# Designing a minibinder against a UPF0235 protein

An arginine projects from a helix of the target, UPF0235 protein G4O09_07160 from Chloroflexota, at a site that also includes strands bearing nonpolar side chains. Our 88-residue minibinder meets this surface with helix 3, helix 4 and the loop between them.

Target sequence: MFGAEGTVRIPVRVQPGAVRNEVVGFADGVLQVRIAAPPVKGKANRELVAFLSHVLRVSKSRVAILRGHTAKNKIVAVNDLSQEEIGRRLSGG

Starting binder: SPKISPEELLKALERIKELAKTDAEEALKQATEALDLVEGTEEFDPEVGEVVEDIVNRLKFLKKNPQFTPEIVEYIDEYIKEVAELLQ

Predicted structure:
Amino acid sequence: MFGAEGTVRIPVRVQPGAVRNEVVGFADGVLQVRIAAPPVKGKANRELVAFLSHVLRVSKSRVAILRGHTAKNKIVAVNDLSQEEIGRRLSGG
Amino acid sequence: SPKISPEELLKALERIKELAKTDAEEALKQATEALDLVEGTEEFDPEVGEVVEDIVNRLKFLKKNPQFTPEIVEYIDEYIKEVAELLQ
Repeated sequence: MFGAEGTVRIPVRVQPGAVRNEVVGFADGVLQVRIAAPPVKGKANRELVAFLSHVLRVSKSRVAILRGHTAKNKIVAVNDLSQEEIGRRLSGG
Repeated sequence: SPKISPEELLKALERIKELAKTDAEEALKQATEALDLVEGTEEFDPEVGEVVEDIVNRLKFLKKNPQFTPEIVEYIDEYIKEVAELLQ
């Protein structure tokens, strides 16, 4: 349904402790992301938000973890960006 | 120049968390003020300012997305625990 601007929810699986931040791709509808931060609770989450904000070219205030703060499988919300645009930006476009 | 003690910061952050439940605008205002005081307090680990800035960003998200209040309050609560650990 097209309408007012909204929030897109993205299921994400995070691999912390990586050599570099990297969008690996989608596997079964879940975004696979490597994060160059130690698997220390808050540090990996902050790096994930910063990295996705960078890739999507939006401010950090438009990206939030909604679920899975302590888990590798998370739900991330992105505000004011369409699902199509998110897909395009995640693929390097 | 204005500074903030570890105890004052933790009390302010707990108040901000409670405000986030019902008044995201006021919570954001107070978090922004707390960030300014933290940035003026050279004694703190620089990571303290990074975590408080992330709280500001979570409140900006909350203001536009009040339907996620429980999720964002939980997020803020985790940040407060991190600040408390950094201030030890």

Nothing here is measured experimentally; all structures and binding effects are computational predictions. Each design modifies the best one so far, called the reference, and is compared with it. Replacements are always in the binder.

## 1. Position 58

Arg58, in helix 3, hydrogen-bonds to the backbone of target Lys60 and Val63. Is binding worse with leucine in its place?

Result: Yes, it is predicted to be worse. Leucine only grazes target Ala64 and cannot make those hydrogen bonds. A new salt bridge from binder Asp54 to target Lys60 apparently fails to compensate.

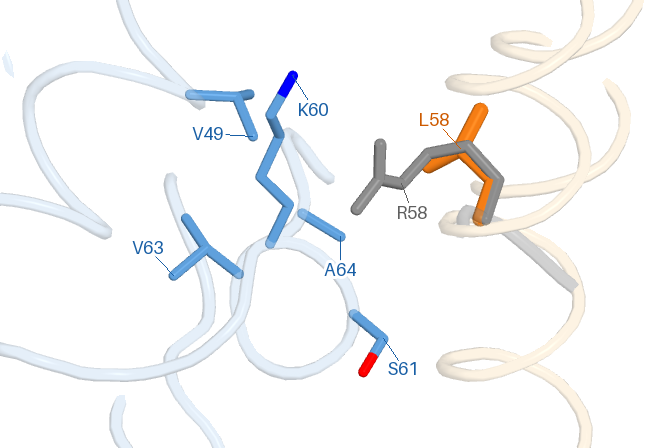
Leucine in place of Arg58 near target Lys60, Val63 and Ala64, with the old side chain gray, the new orange and target residues blue. Only one of the repeated predictions is pictured each time, with dashes for its possible hydrogen bonds; only those that persist from model to model count as bonds in the text.

## 2. Positions 54 and 61

In helix 3, Asp54 forms a salt bridge with target Arg46, while Phe61 covers target Ser61 through Ala64, plus Ala77. Would lysine in place of Asp54 and tyrosine in place of Phe61 hurt?

Result: Yes, they are predicted to hurt badly. No reliable binding pose emerges. Lysine may repel Arg46, or tyrosine's hydroxyl may resist burial.

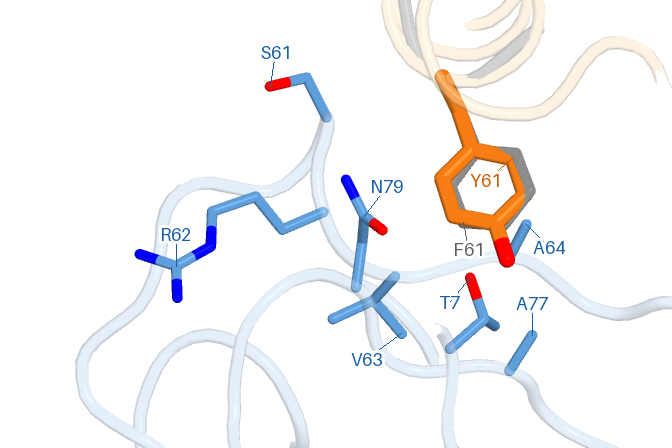
Tyrosine in place of Phe61, overlaid on the reference pose near target Ser61, Ala64 and Ala77.

## 3. Positions 61 and 65

Beyond Phe61 and its patch, loop residue Asn65 hydrogen-bonds to target Thr7. How do threonine in place of Phe61 and aspartate in place of Asn65 alter the interaction?

Result: The predicted interaction is greatly diminished. The binder's placement becomes uncertain, perhaps because threonine covers much less surface than a ring, though aspartate may contribute.

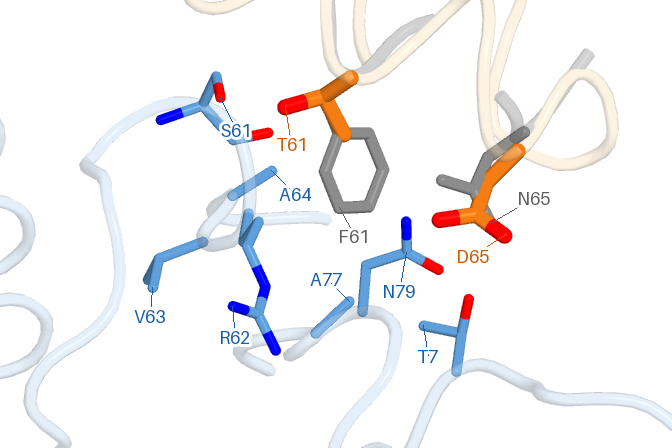
Threonine and aspartate in place of Phe61 and Asn65, overlaid on the reference pose near target Thr7 and Ala64.

## 4. Position 58

Is binding worse with phenylalanine in place of Arg58, which bonds to the target's backbone?

Result: Yes, predicted binding is far worse. The complex has no dependable arrangement. Like leucine, this side chain donates no hydrogen bonds, and its rigid ring may also fit poorly.

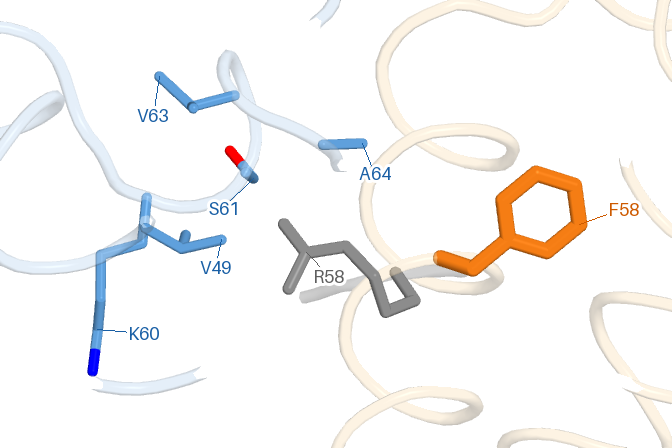
Phenylalanine in place of Arg58 near target Lys60 and Val63.

## 5. Positions 47 and 82

Glu47 in helix 3 and Glu82 in helix 4 both form salt bridges with target Arg46. Would leucine in place of Glu47 and tyrosine in place of Glu82 hurt?

Result: Yes, the expected loss is large. No convincing pose remains, plausibly because the arginine loses two negative partners at once.

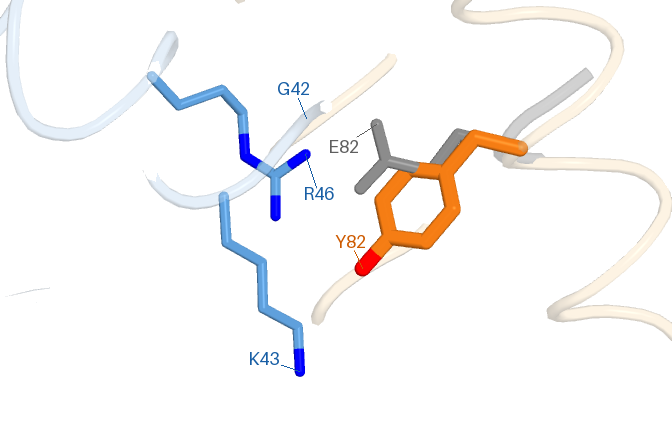
Tyrosine in place of Glu82, overlaid on the reference pose near target Lys43 and Arg46.

## 6. Positions 61 and 75

Tyr75, in helix 4, rests against target Ala64, Ile65 and His69, sharing Ala64 with binder Phe61. What do valine in place of Phe61 and tryptophan in place of Tyr75 do?

Result: They sharply weaken the modelled interaction. The binding geometry is unresolved. Shrinking one side chain while enlarging the other may make the binding face uneven.

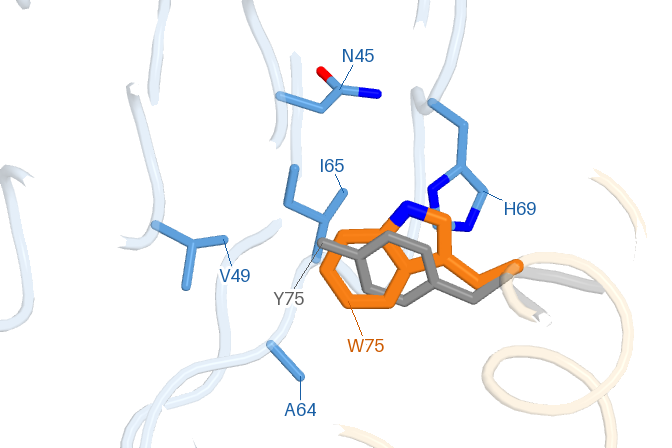
Tryptophan in place of Tyr75, overlaid on the reference pose near target Ala64, Ile65 and His69.

## 7. Position 65

Is binding worse with serine in place of Asn65, the loop's hydrogen-bond partner for target Thr7?

Result: No, it is predicted to be better, and this design becomes the reference. Ser65 bonds to target Asn79 instead, suggesting that a shorter polar side chain suits the spacing here.

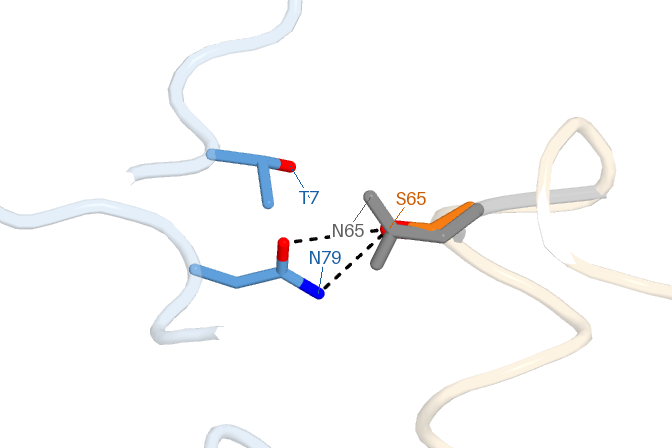
Serine in place of Asn65 near target Thr7 and Asn79.

## 8. Position 79

Tyr79, in helix 4, lies against target Arg46. Would lysine in place of Tyr79 hurt?

Result: Yes, it is predicted to hurt. Lysine brings positive charge close to Arg46, making repulsion a likely cause. Target Ala64 also trades contact with binder Tyr75 for contact with Arg58.

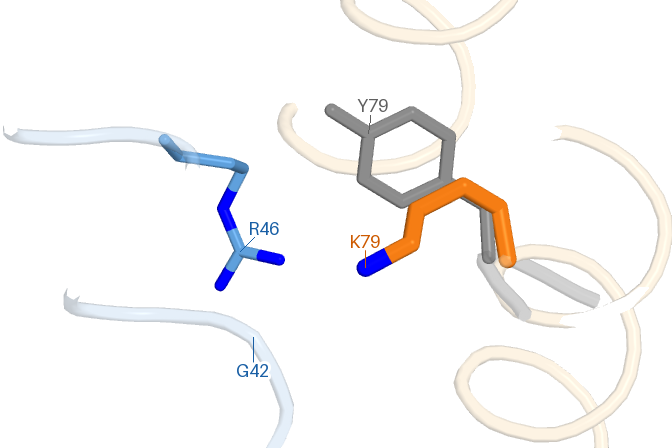
Lysine in place of Tyr79 near target Gly42 and Arg46.

## 9. Positions 60 and 72

Binder Lys60, in helix 3, contacts target Ser61, while Ile72, in helix 4, just brushes target Ala64 and Leu66. How do glycine in place of Lys60 and methionine in place of Ile72 affect binding?

Result: Computed binding is greatly diminished. The binder cannot be placed reliably. Glycine may loosen the helix, or methionine may disturb local packing.

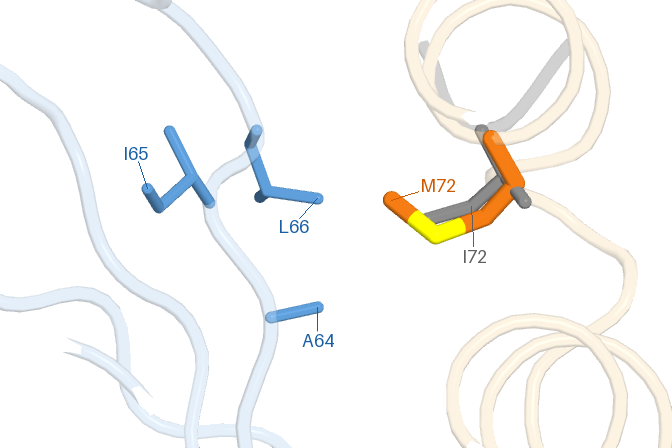
Methionine in place of Ile72 near target Ala64, Ile65 and Leu66.

## 10. Positions 68 and 71

Loop residue Phe68 sits against target Thr7, Arg9 and Leu66, and Glu71 in helix 4 also meets Leu66. Is binding worse with valine in place of Phe68 and serine in place of Glu71?

Result: Yes, far worse in the prediction. No trustworthy pose appears, possibly because both smaller side chains leave Leu66 uncovered.

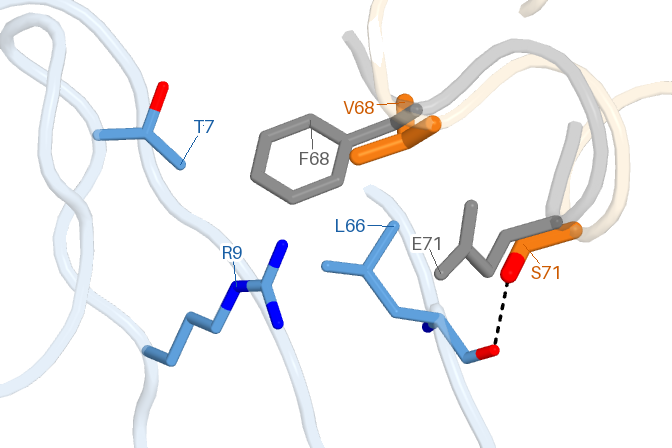
Valine and serine in place of Phe68 and Glu71 near target Thr7, Arg9 and Leu66.

## 11. Positions 54 and 75

Asp54 leans on target Arg46, and Tyr75 on target Ala64, Ile65 and His69. Would lysine in place of Asp54 and glutamine in place of Tyr75 hurt?

Result: Yes, a severe loss is predicted. The pose is again uncertain. Both designs with Lys54 fare badly, consistent with repulsion from Arg46, but neither isolates that replacement.

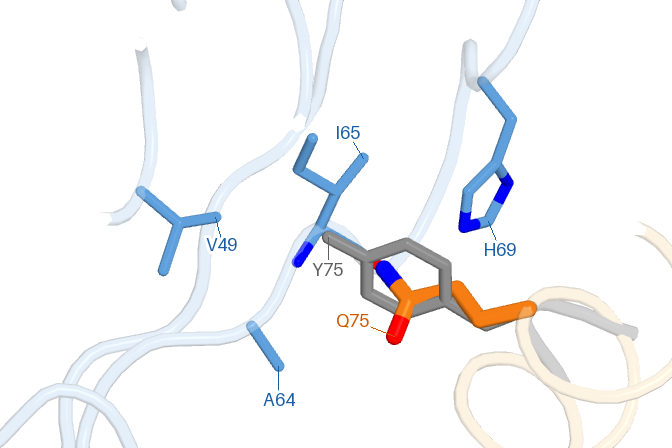
Glutamine in place of Tyr75, overlaid on the reference pose near target Ala64, Ile65 and His69.

## 12. Positions 54 and 71

Asp54 and Glu71 touch target Arg46 and Leu66, respectively. How do glutamate in place of Asp54 and arginine in place of Glu71 change the interaction?

Result: It is predicted to be much weaker. Without a credible pose, contacts cannot tell us whether the longer acid, the reversed charge or both are responsible.

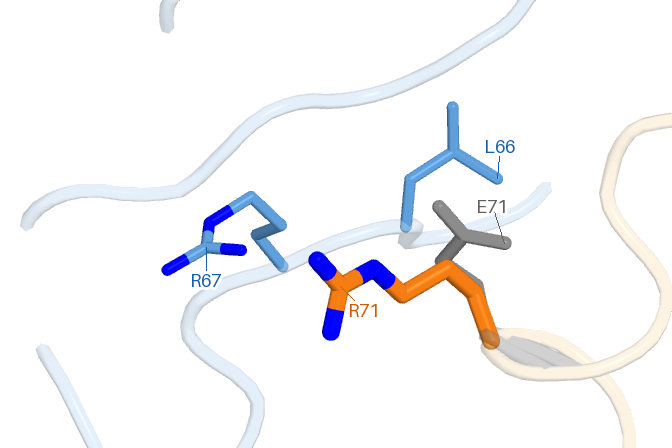
Arginine in place of Glu71 near target Leu66 and Arg67.

## 13. Positions 51 and 82

Val51, in helix 3, skims target Arg46, while Glu82 pairs with its charge. Is binding worse with serine in place of Val51 and proline in place of Glu82?

Result: Yes, modelled binding is worse. Ser51 still skims Arg46 and Pro82 makes no lasting contact, although binder Glu50 gains a salt bridge to Arg46. Binder Glu71, Tyr75 and Tyr79 all lose packing, suggesting that proline disturbs helix 4.

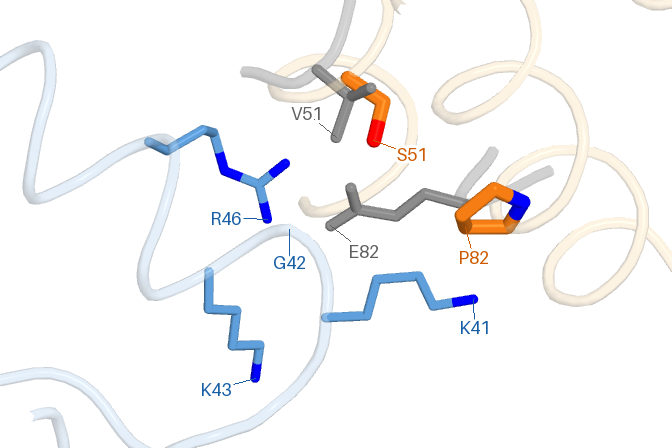
Proline and serine in place of Glu82 and Val51 near target Lys43 and Arg46.

## 14. Positions 75 and 79

Tyr75 contacts target Ala64, Ile65 and His69, while Tyr79 contacts target Arg46. Would asparagine in place of Tyr75 and glutamate in place of Tyr79 hurt?

Result: No, they are predicted to help, and both enter the reference. Asn75 touches and hydrogen-bonds to His69. Glu79 has no persistent partner, but its charge may suit the positive surface around Arg46. Either replacement could drive the gain.

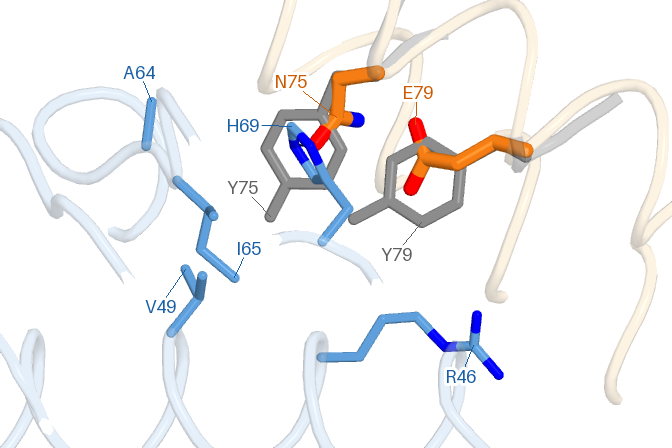
Asparagine and glutamate in place of Tyr75 and Tyr79 near target Arg46 and His69.

## 15. Position 71

Glu71 still rests on target Leu66. How does leucine in place of Glu71 alter the interaction?

Result: The predicted interaction is greatly diminished. Leucine scarcely reaches target Leu66 and Arg67. Binder Asn75 gains a hydrogen bond to target Ile65's backbone, and Glu85 a salt bridge to target Lys41, but Arg58 loses its bonds to the target's backbone. The binder may have shifted unfavorably.

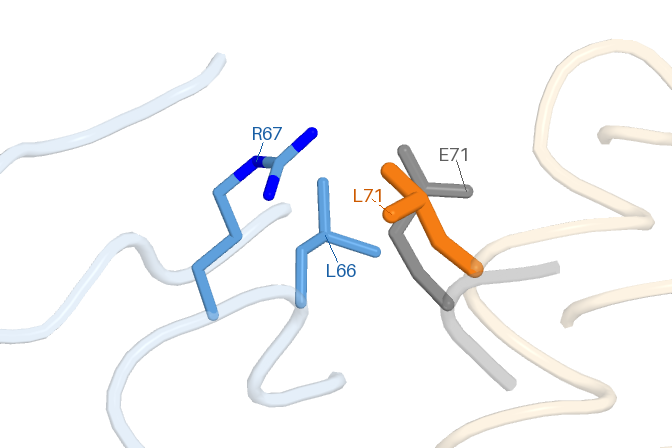
Leucine in place of Glu71 near target Leu66 and Arg67.

## 16. Positions 64 and 75

Lys64, in helix 3, forms a salt bridge with target Asp80, and Asn75 bonds to target His69. Is binding worse with glutamine in place of Lys64 and tyrosine in place of Asn75?

Result: No, it is predicted to be better, and both are kept. Gln64 hydrogen-bonds to Asp80 and lies against target Asn79, while Tyr75 rests on His69. The added packing may help, though the two contributions cannot be separated.

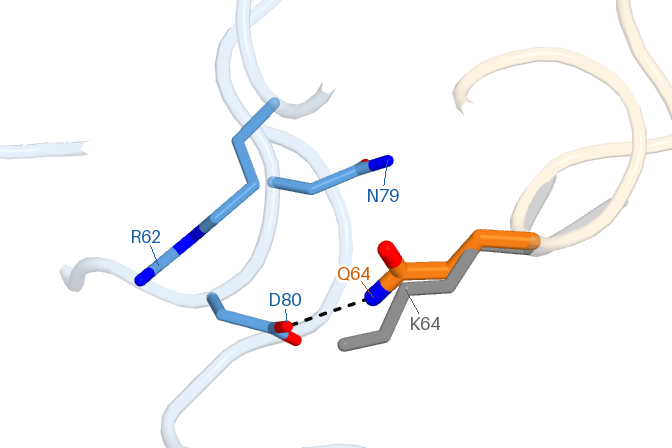
Glutamine in place of Lys64 near target Arg62, Asn79 and Asp80.

## What this target wants

Design 16 is the best overall: SPKISPEELLKALERIKELAKTDAEEALKQATEALDLVEGTEEFDPEVGEVVEDIVNRLKFLKQSPQFTPEIVEYIDEEIKEVAELLQ

It carries glutamine in place of Lys64, serine in place of Asn65 and glutamate in place of Tyr79, with Tyr75 restored. Its interface is confidently modelled, and its predicted binding is far better than the starting design's.

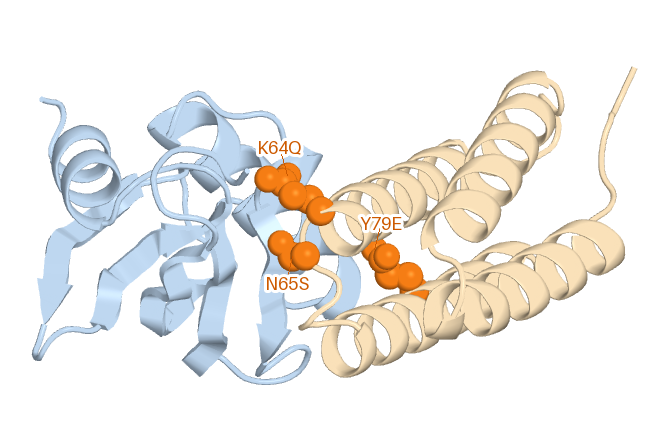
The final complex, with the target pale blue, the binder pale orange and side chains that differ from the start as orange spheres.

The predictions favor an acidic face toward the target's helix. In the final model, binder Glu47 and Glu82 pair with target Arg46, and Asp54 rests against it. Binder Glu47 and Glu78 also reach target Lys43 and Lys41, respectively.

Along the strands, the predictions favor binder Arg58 for backbone hydrogen bonds, and Glu71 over leucine beside target Leu66. Aromatic Phe61 and Phe68 supply broad packing, though the evidence for them comes from paired replacements. Neutral polar residues at binder positions 64 and 65 suit target Asn79 and Asp80, while position 75 can meet target His69 with tyrosine or asparagine.

The predictions argue against positive charge near target Arg46 and nonpolar replacements at binder positions 58 and 71. More tentatively, they discourage shrinking the phenylalanines or putting glycine or proline into the contacting helices.